Our target was phosphopantetheine adenylyltransferase from Actinomycetes.

Target sequence: MADVITRAQTRDLFLAKLRFATHQRHKRSEIVEGPYGPECAWVAYEAERMLALVNEIREKRGLEPATLEQVRRIEQSAAGHSDYPDKYALRCAFLALGEED

Starting minibinder sequence: SSSSYSRSPRIKAVAIAYEALYRQAKNPNNPEARKQAVEDAVEKAKKRGVPEELISKLRKILEEAVKLDPDKYDKIAEEVEKLQ

Predicted complex (target, then binder):
Amino acid sequence: MADVITRAQTRDLFLAKLRFATHQRHKRSEIVEGPYGPECAWVAYEAERMLALVNEIREKRGLEPATLEQVRRIEQSAAGHSDYPDKYALRCAFLALGEED
Amino acid sequence: SSSSYSRSPRIKAVAIAYEALYRQAKNPNNPEARKQAVEDAVEKAKKRGVPEELISKLRKILEEAVKLDPDKYDKIAEEVEKLQ
């Protein structure tokens, strides 16, 4: 039980990683061309890193890989809220565990 | 599906490491706060049952972070991702 990957542990990991990355992102505030149109460079960078982590966990659980589009939709749904890092991280944790599909 | 065997300690350690890096990055001009973030992370890891071998690696990474400008923490984050 203590050694299983839980929803809470996954959320804590994603939240810690996202809070750190968000704080560092001021270095990537410029607008760049992304796969879904113009976007802030840090959004593209963070979404790719989040997808990699999501898929690491999904693979260990025997789930098909998630797509960048799924992560981007989650990021868009969380964008503009005061609890943005927490909401984004939580939804990514659900995706990693097969609970957001 | 992948076994849950022995995977929980890495997840805990990485989360704790990123939290500590965040605390250090928020306090770039306060060396004592950054050093305290290291000690707090180690204590948290012990309380959560992270094996001592992994705690030792975690401490080493976070102590290296104390010595660096947080603008260079991408390299430290790479070390965090290698924790095993």

Every structure and binding outcome here was predicted by computer, and none was measured.

## Variant 1: Y18K

We began with Y18K, in the binder's first helix, where Tyr18 lay against the target's Ala16, Lys17 and Phe20. The Y18K form was predicted to grip the target far less tightly than the starting design.

No reliable bound arrangement emerged. Lysine probably sacrificed the ring's broad packing surface while bringing a positive charge near the target's Lys17. The starting design remained our template, the best design so far and the basis for the next variant.

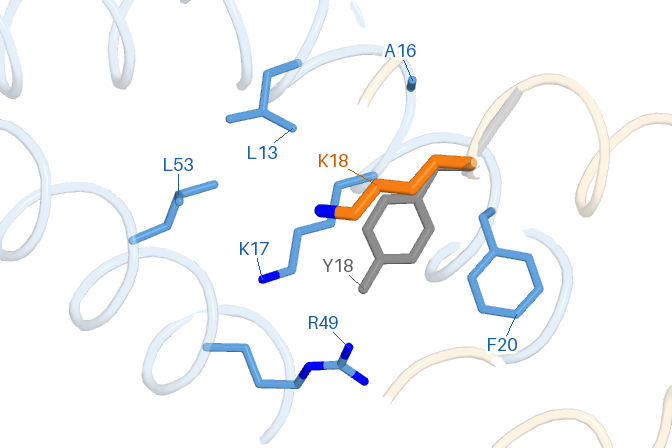
Y18K laid onto the template's pose, with the old side chain gray, the new one orange, and target residues, including Ala16, Lys17 and Phe20, blue. The close-ups each come from a single predicted structure, whose polar contacts are dashed; a bond that most other predictions lack is treated as absent in the text.

## Variant 2: I11H

Two turns back along that helix, I11H replaced an isoleucine that touched the target's Gln9 and Leu13. Predicted binding held.

Histidine still met the target's Leu13 and traded Gln9 for Ile5, apparently an even exchange. We kept the template.

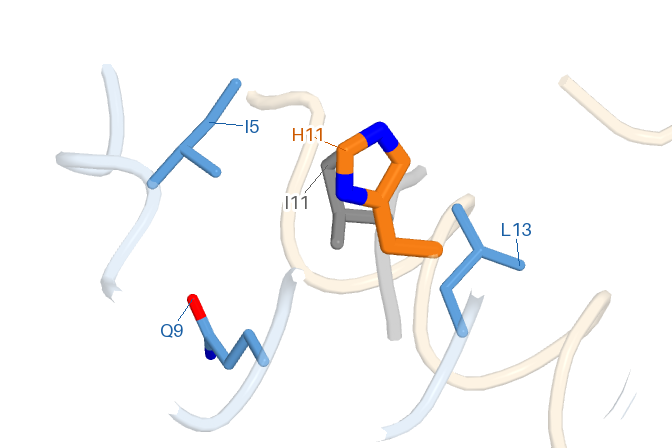
I11H beside the target's Ile5, Gln9 and Leu13.

## Variant 3: S4R

Next came S4R, at a loop serine with no lasting hold on the target. The mutation was computed to be binding-neutral.

Arginine found no steady partner either, which likely explained the indifference, and it was not retained.

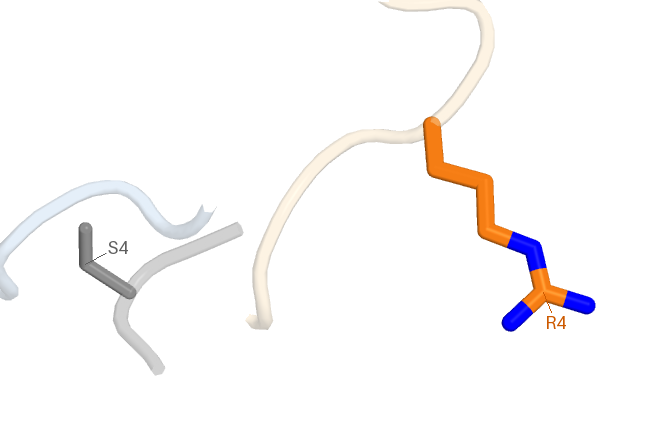
S4R with the old binder laid onto the new pose and no target residue near enough to draw.

## Variant 4: R10L, A15G, Y18M, L21K

These mutations all fell in the first helix. The binder's Arg10 sat near the target's like-charged Lys60, and Ala15 rested on its Leu13. Tyr18 covered the target's Ala16, Lys17 and Phe20, sharing that ring with the binder's Leu21. With these changes, the modelled binder appeared to bind far less tightly.

It found no convincing pose. Glycine may have loosened the helix while methionine and lysine spoiled the fit around the target's Phe20, but we could not apportion the blame. The template stood.

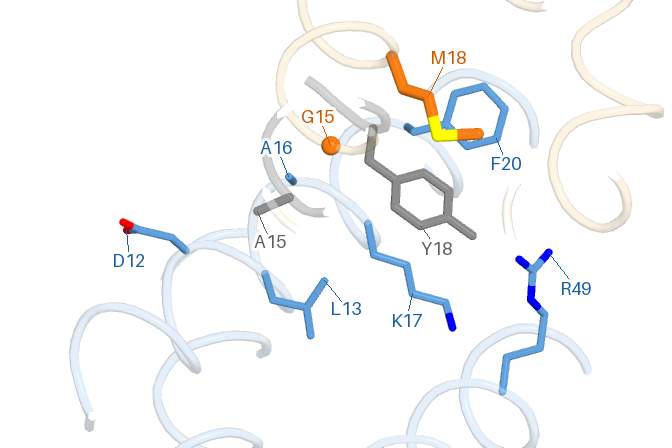
Y18M and A15G laid onto the template's pose, near the target's Leu13, Ala16, Lys17 and Phe20.

## Variant 5: R7P, N27H, A37I

Of the binder residues changed here, only Arg7 steadily touched the target, pressing on Lys60, positive charge beside positive charge. Asn27 lay in a loop and Ala37 in the second helix. This variant was expected to bind far more avidly than the template.

None of the new residues made a steady contact, but the binder's Asp71 gained a hydrogen bond to the target's His26 and a backbone hydrogen bond with its Lys27. Relief of charge repulsion was a plausible reason, although R7P was never tested alone. All three mutations entered the template.

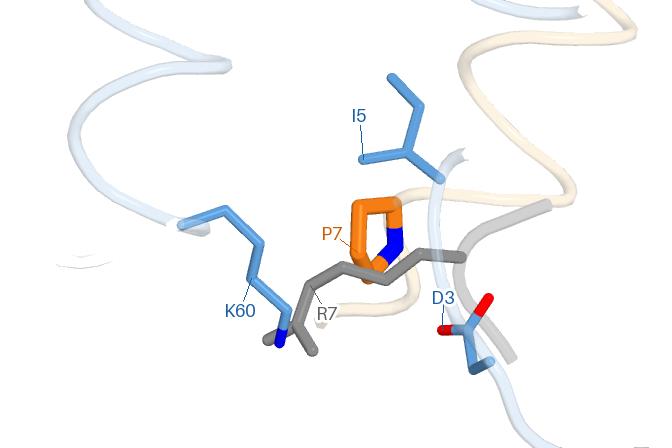
R7P with the target's Asp3, Ile5 and Lys60.

## Variant 6: I11E, Y18K, K72S, D74S

In the new template, Ile11 touched the target's Leu13, and Tyr18 supplemented its usual packing with a hydrogen bond to the target's Lys17. From the binder's fourth helix, Lys72 grazed the target's Lys27 and Asp74 formed a salt bridge with it. The form carrying all four mutations was predicted to grip far less tightly.

It docked differently, with Glu11 on the target's His26 and Lys18 at its Ser29 and Cys40. Putting charges in place of two packing residues probably made the original site untenable. We carried nothing forward.

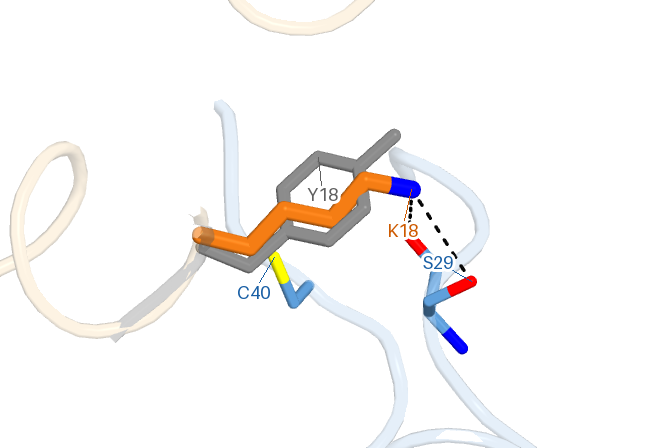
Y18K near the target's Ser29 and Cys40, with the old binder laid onto the new pose.

## Variant 7: P7I, A15E, Y18R

Here the binder's Pro7 had no regular partner, while Ala15 leaned on the target's Leu13 and Tyr18 on its Ala16, Lys17 and Phe20. Computed binding with the three mutations worsened sharply.

No dependable complex formed. Again, charged side chains had been placed against a largely nonpolar patch, a likely source of trouble. The template was unchanged.

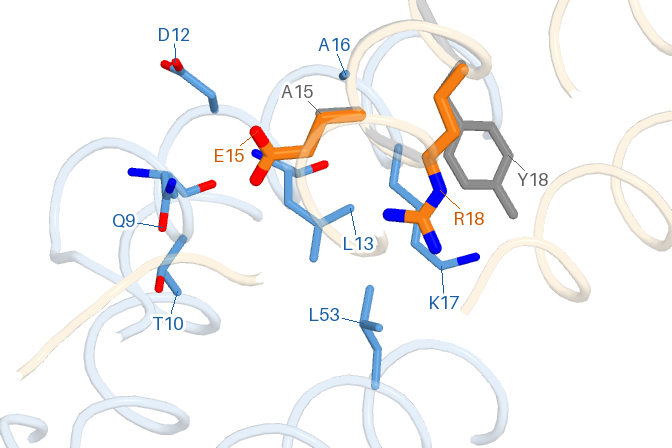
Y18R and A15E laid onto the template's pose, near the target's Asp12, Leu13, Ala16 and Lys17.

## Variant 8: P7R, P9D, H27N, Q84L

This variant restored the binder's Arg7 and Asn27 and added P9D in the first helix and Q84L at the chain's end. None of the outgoing residues steadily engaged the target. The combination was predicted to be binding-neutral.

Arg7 returned to the target's Lys60, and Leu84 reached its Glu56. The binder's Glu81 gained a salt bridge to the target's Arg49, while the binder's Arg10 lost one to Glu56. Gains and losses may have cancelled, and we kept the template.

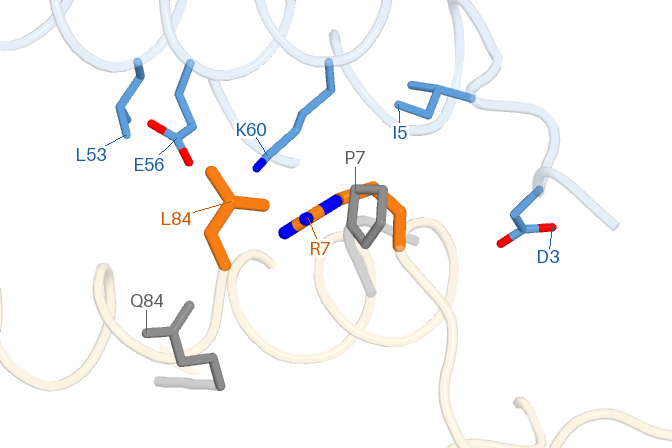
P7R and Q84L with the target's Ile5, Leu53, Glu56 and Lys60.

## Variant 9: Q84L

Then came Q84L by itself, replacing the unengaged terminal glutamine. With Q84L, the modelled binder appeared to bind more tightly.

The pose shifted, and leucine settled against the target's Glu56 and Ile57. The binder's Glu81 again picked up the target's Arg49 and Leu53, though Arg10's bridge was again lost. A nonpolar side chain seemed to fasten this end of the binder, suggesting that the other mutations in the previous variant had offset its benefit. Q84L joined the template.

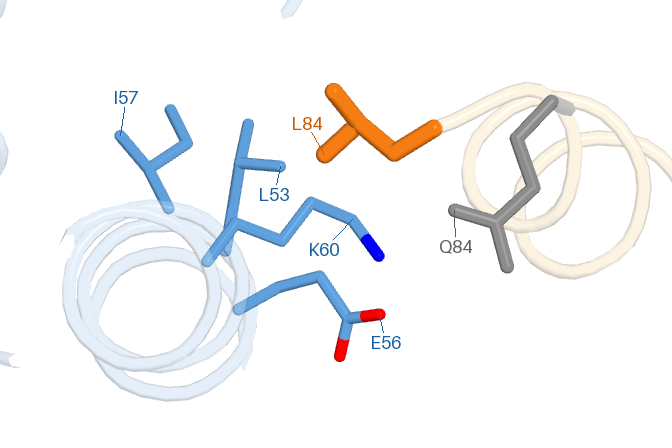
Q84L among the target's Leu53, Glu56, Ile57 and Lys60, with the old binder laid onto the new pose.

## Variant 10: Y18K

Y18K now returned on the updated template, where Tyr18 covered the target's Ala16, Lys17 and Phe20 and hydrogen-bonded to that lysine. The variant was expected to bind far less avidly than the template.

Once more there was no trustworthy pose. Improvements elsewhere apparently could not replace the aromatic ring, so tyrosine stayed.

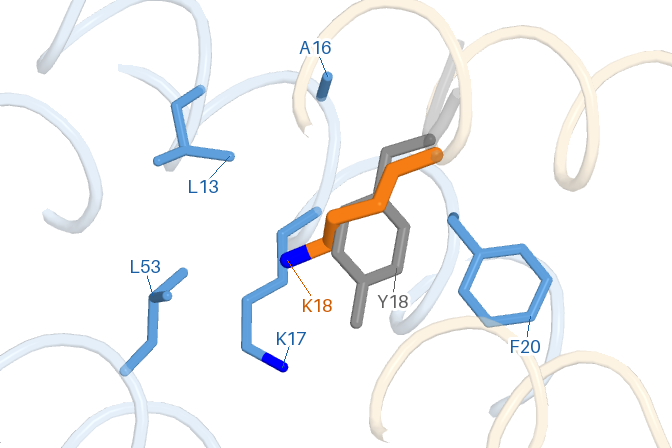
Y18K laid onto the template's pose, facing the target's Leu13, Ala16, Lys17 and Phe20.

## Variant 11: V14S

V14S changed a first-helix valine that nestled against the target's Leu13. The V14S form was predicted to grip less tightly.

Serine only brushed that leucine, and the binder's Tyr18 lost its hydrogen bond to the target's Lys17. A smaller, polar side chain probably covered the leucine poorly. We kept valine.

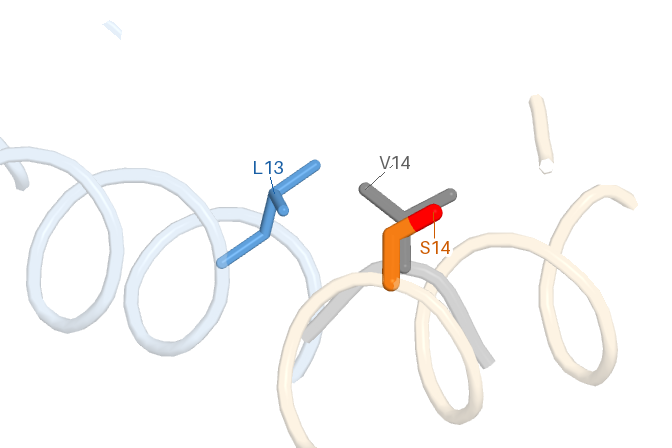
V14S opposite the target's Leu13.

## Variant 12: S4L

S4L revisited the binder's opening loop, where Ser4 now just skimmed the target's Asp3. Computed binding held.

Leucine, like arginine before it, made no lasting contact, so this position seemed to matter little. The template kept its serine.

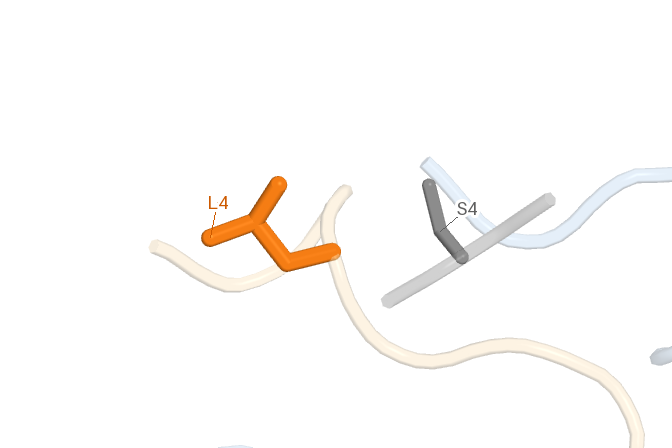
S4L with the old binder laid onto the new pose and no target residue within drawing range.

## Variant 13: S6Y, P9D, P31K, S56A

These mutations were scattered over the binder's opening loop and first three helices, all at residues without a steady target partner. Together they were a predicted gain for binding.

Tyr6 lay against the target's Asp3, and the binder's Ser8 gained hydrogen bonds to that same aspartate. The other new residues stayed out of steady contact. A better hold on the target's N-terminal loop was a reasonable explanation, though no single mutation could claim it. All four entered the template.

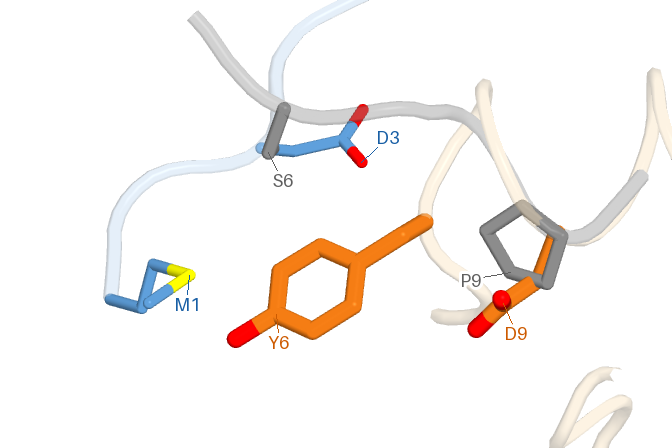
S6Y and P9D with the target's Met1 and Asp3, the old binder laid onto the new pose.

## Variant 14: I11W, Y22E, Y73V

By now the binder's Ile11 sat among the target's Ile5, Gln9, Leu13 and Ile57. Tyr22 spanned the target's Arg19, Phe20 and His23, and Tyr73 reached that phenylalanine from the binder's fourth helix. With all three replaced, the modelled binder appeared to bind far less tightly.

Trp11 reached the target's Thr10 but lost Gln9 and Leu13, Glu22 lost its His23, and Val73 still touched its Phe20. Tryptophan may have been too bulky, and removing two aromatic rings probably thinned the packing. None was kept.

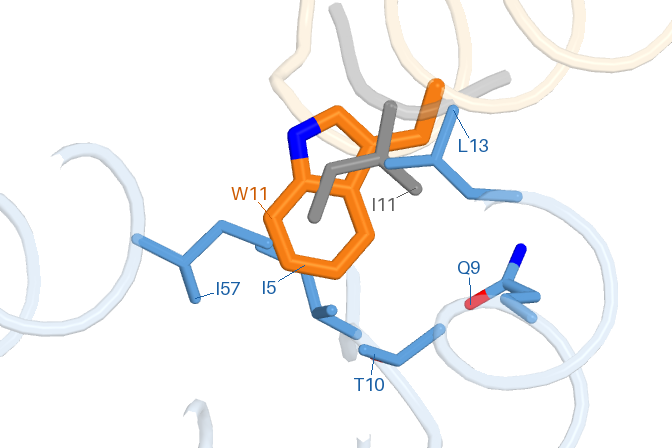
I11W among the target's Ile5, Gln9, Thr10, Leu13 and Ile57.

## Variant 15: Y6T, I11M, L21K

Here the binder's Ile11 changed again, along with Tyr6, which rested on the target's Asp3, and Leu21, which rested on its Phe20. This variant was expected to bind far less avidly than the template.

The immediate contacts explained little: Thr6 hydrogen-bonded to the target's Asp3, Met11 kept most of the old partners, and Lys21 still met Phe20. However, the binder's Ala25 and Pro70 lost backbone hydrogen bonds with the target's His23 and Gln24. A charge beside the phenylalanine may have unsettled that region. The template stood.

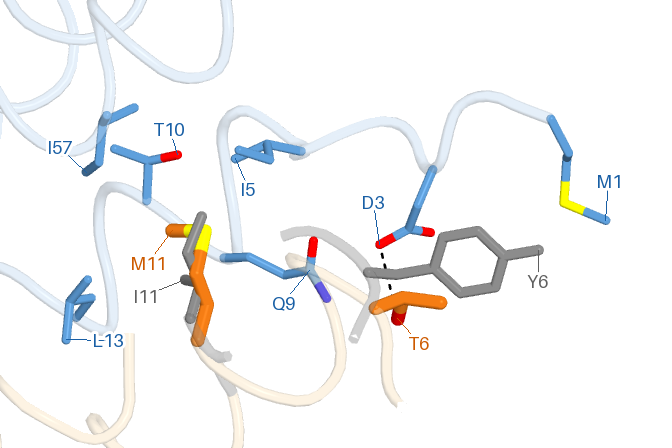
I11M and Y6T with the target's Asp3, Ile5, Gln9, Thr10 and Leu13.

## Variant 16: Y18R, Y73L, A77L, E78D

The binder's Tyr18, Tyr73 and Ala77 all bordered the target's Phe20, while Glu78 lightly touched its Arg49. The form with these four mutations was predicted to grip far less tightly.

No credible pose remained. Like every variant lacking Tyr18, it fared badly, although crowding from Leu77 could also have contributed. We left the template alone.

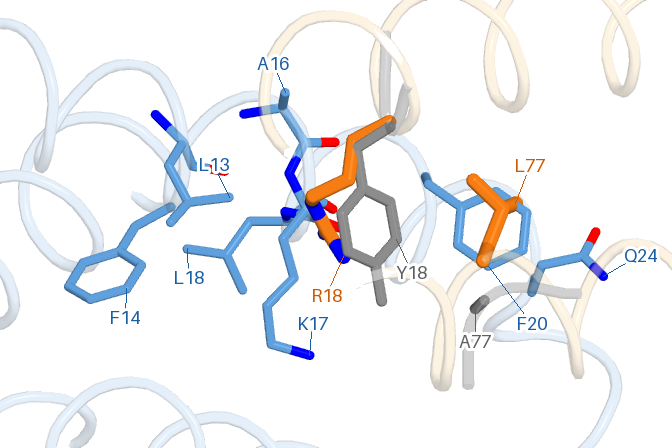
Y18R and A77L laid onto the template's pose, near the target's Lys17, Phe20 and Gln24.

## The design and its lessons

The best design overall was variant 13, predicted to bind far better than the start. It carried S6Y, R7P, P9D, N27H, P31K, A37I, S56A and Q84L.

Final sequence: SSSSYYPSDRIKAVAIAYEALYRQAKHPNNKEARKQIVEDAVEKAKKRGVPEELIAKLRKILEEAVKLDPDKYDKIAEEVEKLL

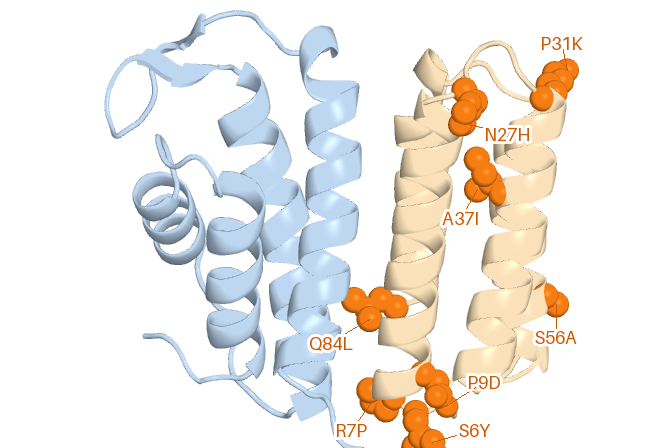
The whole final complex, with the target pale blue, the binder pale orange and side chains that differ from the start as orange spheres.

So what did this target want? The predictions favored a nonpolar binder face over the target's Leu13 and Phe20. On the binder, that meant modest aliphatic side chains at Ile11, Val14 and Ala15 against the leucine, and aromatic Tyr18 against the phenylalanine, surrounded by Leu21, Tyr22, Tyr73 and Ala77. Single mutations supported Tyr18 and Val14, and position 11 tolerated histidine early on. The case for the others rested on contacts and combined mutations.

Around that core, the favored design paired its acidic Asp74 with the target's Lys27 and Arg28, and its Glu81 with the target's Lys17 and Arg49. It ended in a nonpolar Leu84 and held the target's Asp3 through Tyr6 and Ser8. The predictions argued against a positive charge at binder position 18 and a small polar residue at 14. More tentatively, they disfavored charges elsewhere on the packing face, great bulk at 11, and an arginine at 7 beside the target's Lys60.